# Stepwise mutation of a minibinder against a halobacterial SWIM-type domain-containing protein

The starting design is an 84-residue, three-helix minibinder that lays its first helix across its target, a SWIM-type domain-containing protein from Halobacteria.

Target sequence, possibly a single domain: MPSVTPLDFAAKRDSESASWTRADPEAALIERLSWDTWLVTLPDSDDVHEVSLHRDHGALNGECKVRETGEQCPARKYRDADEPCAHLCTIRKALVFNDEADDGTTIEVFERDDVEVAAADAHIEDAMADGGVRQ

Starting design: SRRRLLNRIRNVLDYYLEEFGGDSNREFSREELKKAVESLEENLDEFIERVEMRMGKEKAERHKGQVKRLIREFKELMEKEDAQ

The two are predicted to dock like this:
């Protein structure tokens, strides 16, 4: 059973923390890596961060690592597990406002289980196409 | 598609619920989702006023149009599924 602490974006927003106020998806560079992962570069930094965000049983879970070193984002390293950094907040805001990544795809968060099910269904469809099997 | 629509409405609902002190970090049943969308629709003007305060008038007006479209599409999807 995963012991994951959901990210508390609302606390950062309500306190008007720097993590939330620095987050600007229109000003950031956002490149998509995978279904739940992006490279995020904030306008006030040259550092590239690898940011993941997905739902696990409805809760927003994610990570932020410095891309070059693989180390946890400094803004998160010495804080509680539910505290998002500005990079995570950037993706969170992009979700609400339907912002796009550099490849033109809309930035979306998916439930992890739904992605795993879709991948399994695609495999079954390939097997059915090859064999022509009915029910 | 159904999945994309549900994802997008959920992303808006998460922000809305967090803004009004609701619980967004959990699974929603189909009925809970319908009730949350009804709540959003009922309070849409107040929600958009808060978006305007945080993000400015232009983003708020764009967001209002998007949210209204999402709500309409969600209600059509629910009516279609209820008829099945």
């Amino acid at each position: 059973m995963p012991s994951v602490t959901p990210l508390d974006f609302a606390a950062k927003r309500d306190s008007e923390s720097a993590s939330w106020t620095r987050a600007d998806p229109e000003a950031a560079l956002i490149e998509r890596l995978s279904w739940d992962t992006w490279l995020v570069t904030l306008p006030d930094s040259d550092d590239v961060h690898e940011v993941s965000l997905h739902r696990d049983h409805g809760a927003l879970n994610g990570e932020c690592k410095v891309r070059e070193t693989g180390e946890q984002c400094p803004a998160r390293k010495y804080r509680d597990a539910d505290e998002p950094c500005a990079h995570l907040c950037t993706i969170r805001k992009a979700l609400v406002f339907n912002d796009e990544a550099d490849d033109g795809t809309t930035i979306e968060v998916f439930e992890r289980d739904d992605v795993e099910v879709a991948a399994a269904d695609a495999h079954i469809e390939d097997a059915m196409a090859d064999g022509g099997v009915r029910q | 598609s159904r999945r994309r629509l549900l994802n997008r409405i959920r992303n808006v609902l998460d922000y809305y619920l967090e803004e009004f002190g609701g619980d967004s970090n959990r699974e929603f049943s189909r009925e809970e989702l319908k009730k949350a969308v009804e709540s959003l629709e009922e309070n849409l003007d107040e929600f958009i006023e808060r978006v305007e305060m945080r993000m400015g008038k232009e983003k708020a007006e764009r967001h209002k149009g998007q949210v209204k479209r999402l709500i309409r599409e969600f209600k059509e999807l629910m009516e279609k599924e209820d008829a099945q």

Helix 1 runs from target Glu108, past target Arg55, to target Arg13, and the following loop reaches target His57 through Leu60. Helices 2 and 3 gather around target Phe97, with target Lys93 and Glu26 nearby. However reasonable they seem, all structures and binding effects described here are computed, not measured.

Each round mutates the running best, initially the starting design. Residues belong to the binder unless labelled as the target's.

## Round 1: Y15R, E19G, K59M

Together, Y15R, E19G and K59M are expected to reduce affinity sharply. Beforehand, Tyr15 nestles among target Arg13, Trp20, Arg92 and Val96, while Glu19 and Lys59 form salt bridges with target Arg13 and Glu26, respectively. The mutant cannot be placed reliably, but bringing a positive charge toward target arginines while removing these bridges is plausibly costly.

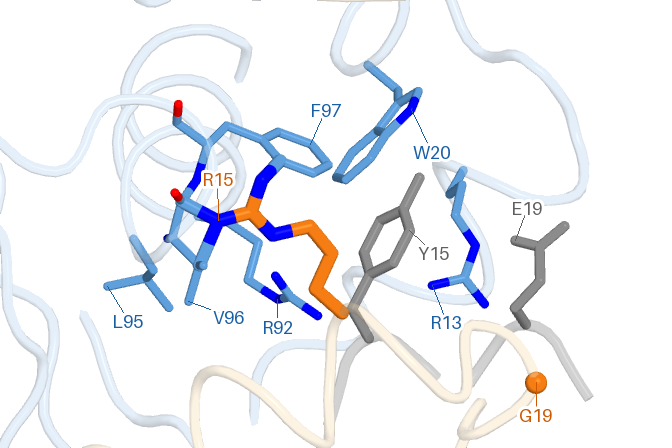
Y15R and E19G near target Arg13, Trp20, Arg92 and Val96, with old side chains gray, new ones orange and target residues blue. Dashes in these pictures mark polar contacts in a single prediction; only those that persist from model to model count as bonds in the text.

## Round 2: E18D

E18D is predicted to be roughly neutral and is not kept. The shorter acid in helix 1 retains contact with target Ala10 and a backbone hydrogen bond to target Arg13, but loses its salt bridges to target Arg13 and Arg92. Those bridges apparently add little.

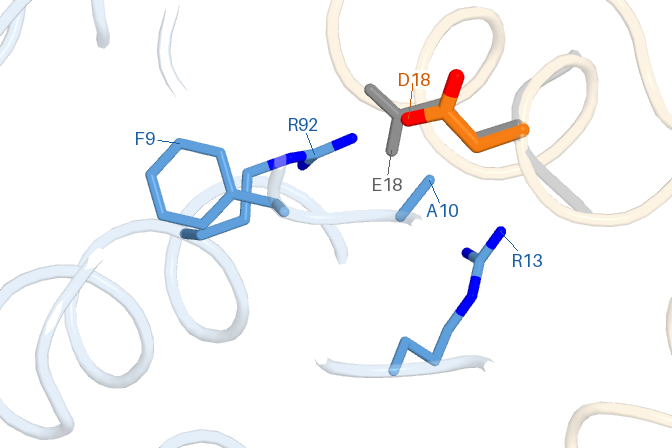
E18D beside target Ala10, Arg13 and Arg92.

## Round 3: M55E, Q66N, E73Q

The combination of M55E, Q66N and E73Q is expected to enhance affinity and becomes the running best. In helix 2, Met55 rests against target Lys93 and Phe97; Glu55 preserves the aromatic contact and pairs its charge with the lysine. In helix 3, position 66 only grazes the target and position 73 makes no lasting contact. The new salt bridge is a likely contributor, although no mutation is tested alone.

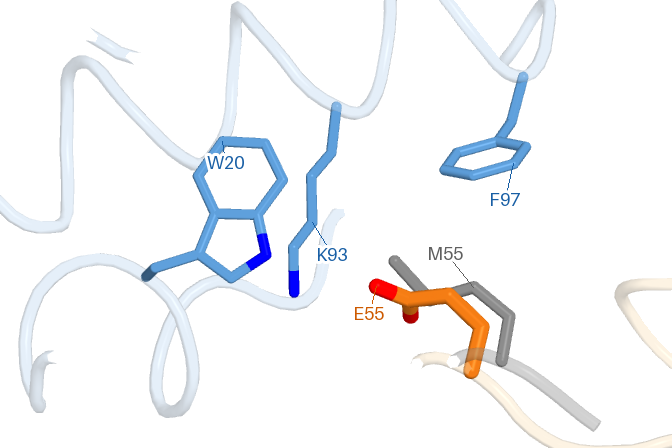
M55E with target Trp20, Lys93 and Phe97.

## Round 4: N25T, E27I, V51Y

For N25T, E27I and V51Y, the predicted effect is strongly negative. In the loop, Asn25 hydrogen-bonds to the backbone of target Leu7 and Leu60, and Glu27 shares a main-chain hydrogen bond with target His57. Thr25 and Ile27 lose these bonds, while Tyr51 in helix 2 meets target Phe97 as valine does. A loosened loop may explain the result.

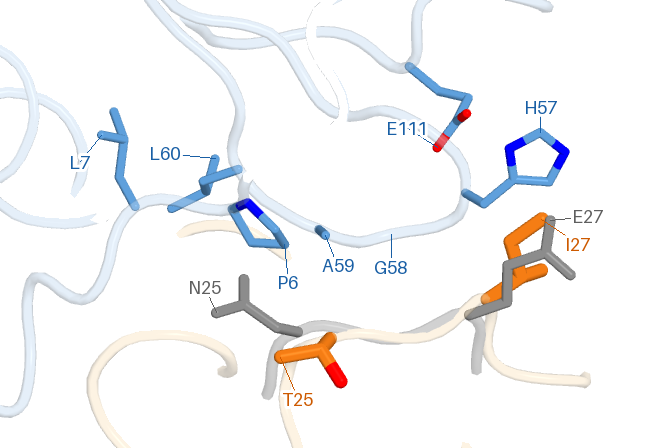
N25T and E27I near target Leu7, His57 and Leu60.

## Round 5: H63R

H63R is predicted to be highly deleterious. His63 in helix 3 lies against target Val96 and Phe97. Arginine gains a salt bridge to target Asp99 but leaves the valine, and Glu55 loses its hold on target Lys93 and Phe97. The long, charged side chain seems to unsettle this hydrophobic patch.

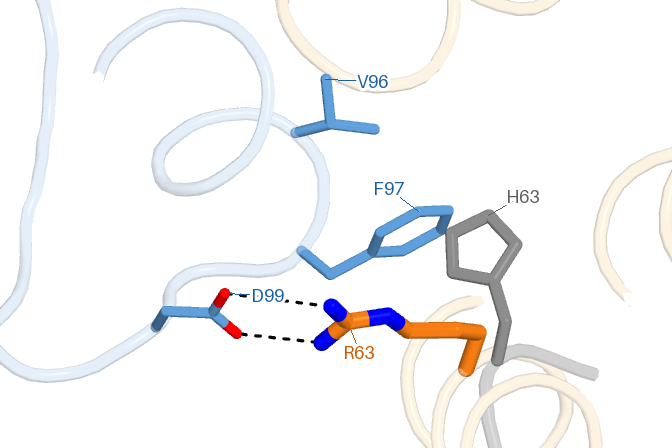
H63R beside target Val96, Phe97 and Asp99.

## Round 6: Y15W, E19W, R26L

Introducing Y15W, E19W and R26L is expected to reduce affinity substantially. Trp15 gives up tyrosine's contact with target Trp20 and instead touches target Lys93 and Phe97. Trp19 hydrogen-bonds to target Asp14 but cannot keep the salt bridge to target Arg13. Loop position 26 stays peripheral, so the bulky helix 1 replacements are the likelier cause.

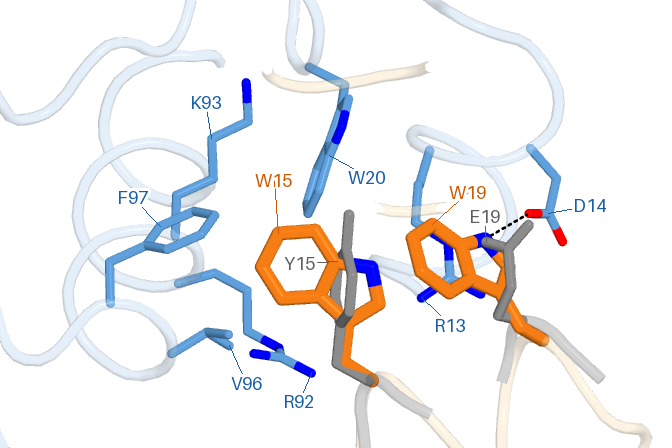
Y15W and E19W among target Arg13, Asp14, Trp20, Lys93 and Phe97.

## Round 7: Y15W, E18K, E19D

With Y15W, E18K and E19D, the predicted effect is markedly negative. Trp15 again misses target Trp20. Lys18 forfeits the salt bridge to target Arg92 and the backbone hydrogen bond to target Arg13, whereas Asp19 still pairs with the latter. Both the altered ring fit and a lysine facing basic residues could contribute.

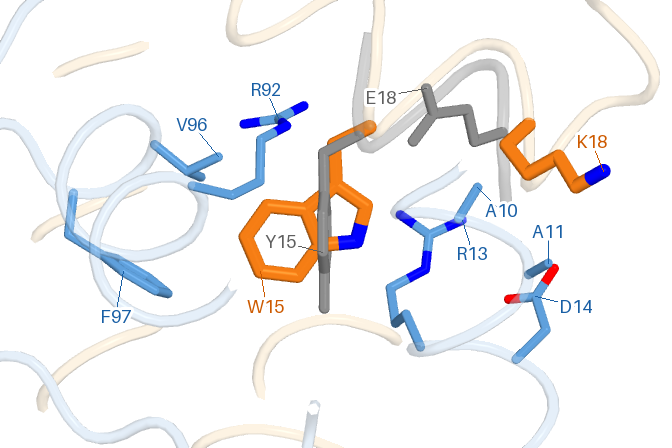
Y15W and E18K near target Ala10, Arg13, Arg92 and Phe97.

## Round 8: R54Q

On its own, R54Q is expected to reduce affinity greatly. From helix 2, Arg54 forms a salt bridge with target Asp14, lies along target Arg13 and hydrogen-bonds to its backbone. Gln54 merely brushes that arginine. The lost interactions appear to outweigh any relief from separating like charges.

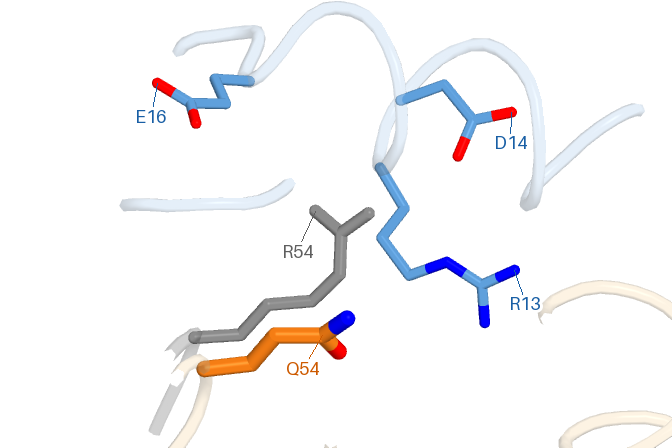
R54Q beside target Arg13, Asp14 and Glu16.

## Round 9: E27R, R54P, E55Y

E27R, R54P and E55Y are jointly predicted to be severely deleterious. Arg27 turns a like-charge approach to target Glu111 into salt bridges with target Glu111 and Asp113. However, Pro54 has no stable contact and may distort helix 2, while Tyr55 only skims target Lys93 and Phe97. These losses could mask any benefit in the loop.

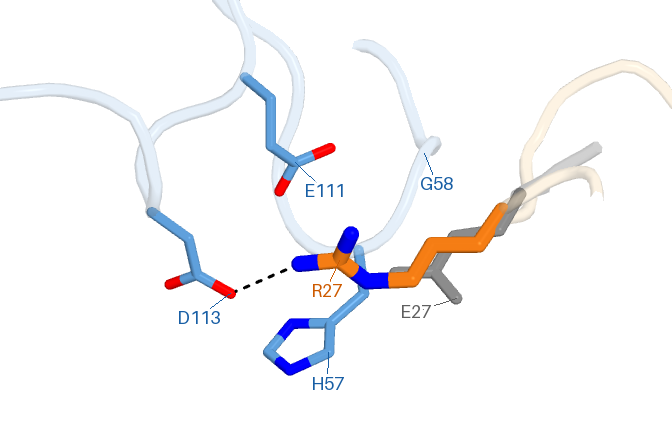
E27R with target His57, Glu111 and Asp113.

## Round 10: E27Q

E27Q is expected to leave affinity essentially unchanged, and the running best stands. Gln27 stays against target His57 and removes the like charge near target Glu111, but the main-chain hydrogen bond to the histidine disappears. The effects may cancel, or both may be small.

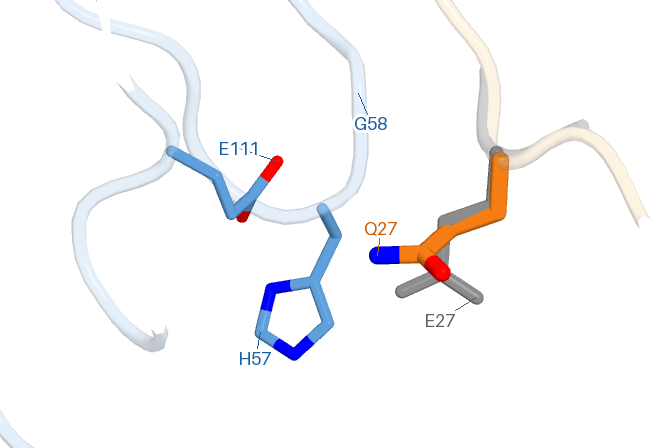
E27Q near target His57, Gly58 and Glu111.

## Round 11: R8Q, E19Q, R54W

The predicted effect of R8Q, E19Q and R54W is negative. Position 8 in helix 1 is marginal before and after. Gln19 loses the salt bridge to target Arg13, and Trp54 leans on that arginine without bonding to its backbone or to target Asp14. Surface contact alone seems a poor substitute for charge pairing here.

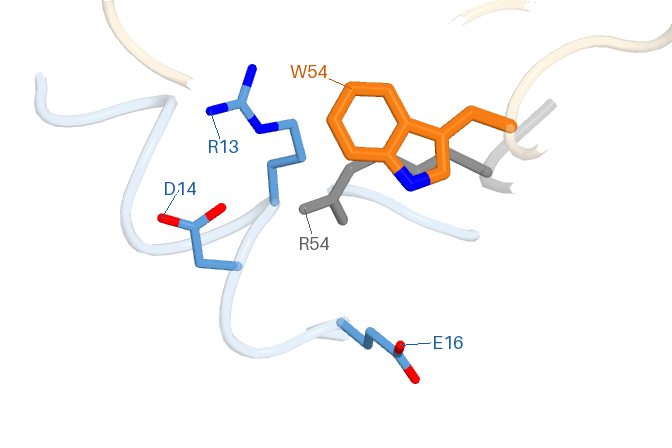
R54W beside target Arg13, Asp14 and Glu16.

## Round 12: R26V, R54W, E55V

Combining R26V, R54W and E55V is expected to reduce affinity steeply. Position 26 remains at the fringe, and this time Trp54 finds no consistent partner. Val55 still touches target Phe97 but cannot pair with target Lys93. Stripping these charges from helix 2 probably accounts for much of the decline.

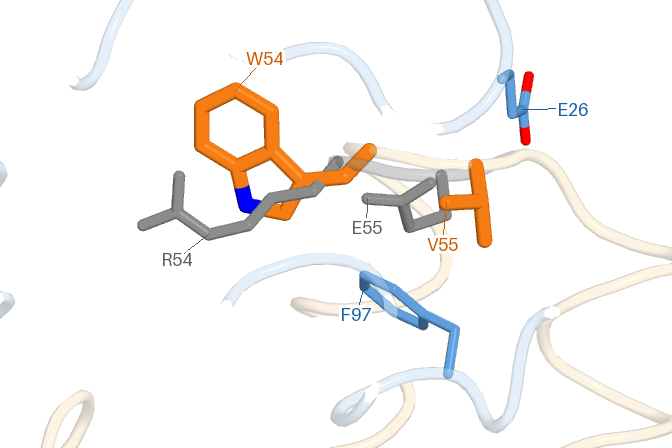
R54W and E55V with target Glu26 and Phe97, the old binder superposed on the new pose.

## Round 13: E55R

The charge reversal E55R is predicted to be strongly deleterious. Arg55 stays on target Phe97 and exchanges the bridge to target Lys93 for bridges to target Glu26 and Asp99. Meanwhile, Tyr15 parts from target Arg13, and Arg4 loses its bridge to target Glu108. The new pairings may pull helix 1 out of position.

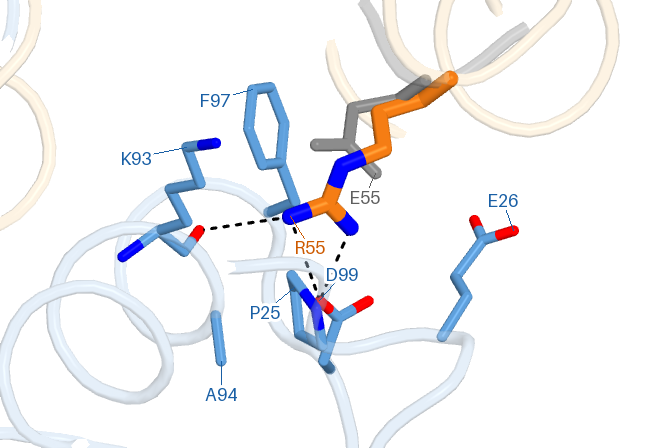
E55R among target Glu26, Lys93, Phe97 and Asp99, the old binder overlaid on the new pose.

## Round 14: N25Y, E27D, H63Y

N25Y, E27D and H63Y have a large negative predicted effect. Tyr25 lacks asparagine's hydrogen bonds to the target backbone, and Asp27 loses the main-chain bond to target His57 while remaining near the like charge of target Glu111. Tyr63 preserves the contacts with target Val96 and Phe97, which suggests the loop is responsible.

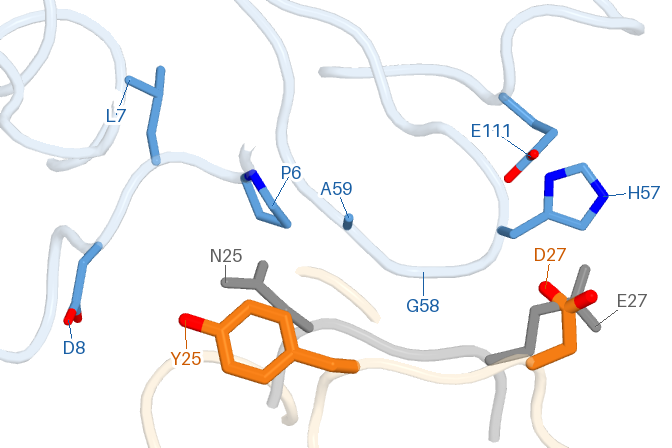
N25Y and E27D near target Leu7, His57, Ala59 and Glu111.

## Round 15: Y15Q, N25W, H63L

As a set, Y15Q, N25W and H63L are expected to reduce affinity. Gln15 hydrogen-bonds to target Arg92 but leaves target Arg13 and Trp20. Trp25 trades asparagine's hydrogen bonds for contact with target Arg55 and Leu60 and a main-chain bond to target Ala59. Leu63 covers the same residues as histidine. The new contacts seem to compensate only partly.

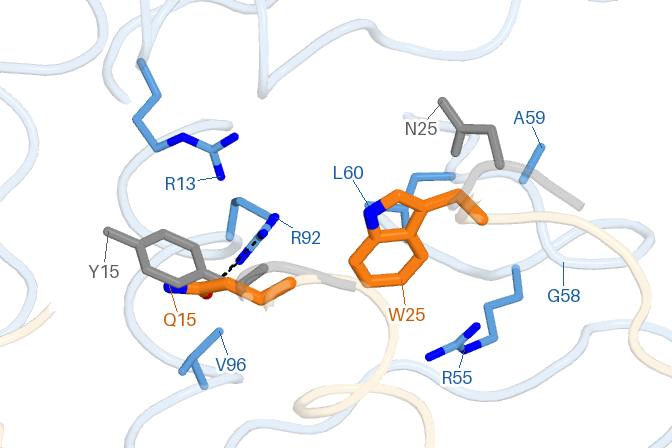
N25W and Y15Q with target Arg13, Arg55, Ala59, Leu60 and Arg92.

## Round 16: N11D

N11D is predicted to be highly beneficial and is carried forward. In helix 1, Asn11 hydrogen-bonds to target Arg55 and touches target Leu95. The similarly sized aspartate keeps the leucine contact, converts the hydrogen bond into a salt bridge and adds a backbone hydrogen bond to target Arg92. Elsewhere, Arg8 bonds to target Asn98, and Glu18 switches its bridge from target Arg92 to target Arg13. The gain probably comes from adding complementary charge without adding bulk.

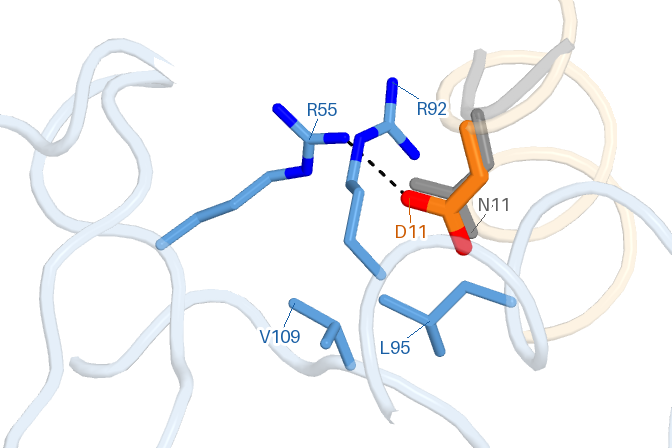
N11D beside target Arg55, Arg92 and Leu95.

## The final design and what the target favors

The overall best carries N11D, M55E, Q66N and E73Q, which together are expected to enhance affinity greatly over the start.

Final design: SRRRLLNRIRDVLDYYLEEFGGDSNREFSREELKKAVESLEENLDEFIERVEMREGKEKAERHKGNVKRLIRQFKELMEKEDAQ

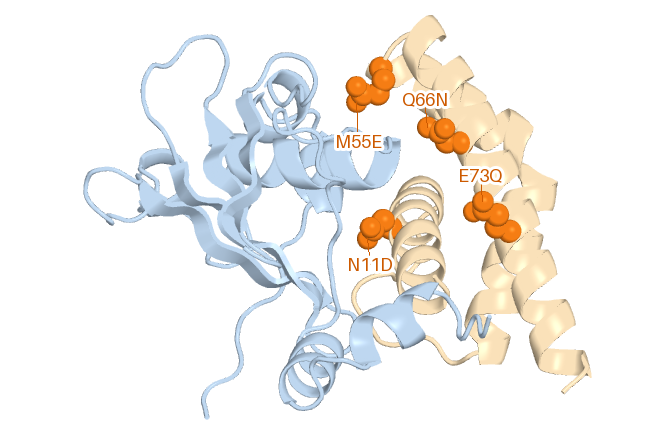
The final complex, with the target pale blue, the binder pale orange and side chains that differ from the start as orange spheres.

The predictions favor charges matched to each patch of the target. The clearest cases are aspartate at position 11, which joins binder Asp14 at target Arg55, and arginine at 54, which engages target Asp14 and the backbone of target Arg13. Glutamate at 55 facing target Lys93 and an acid at 19 facing target Arg13 also appear favored, though much of that evidence comes from combined mutations.

Combined mutations likewise point to tyrosine at 15, against target Trp20 and Val96, and asparagine at 25, bonded to the target backbone. Histidine at 63 suits target Val96 and Phe97, while aspartate at 18 and glutamine at 27 are tolerated.

The predictions disfavor arginine at 55 or 63, removal of Arg54, and every tested combination replacing Tyr15 or Asn25. Designs that gain salt bridges at the expense of established contacts tend to fare poorly, whereas those that add a matching charge within the existing fit fare best.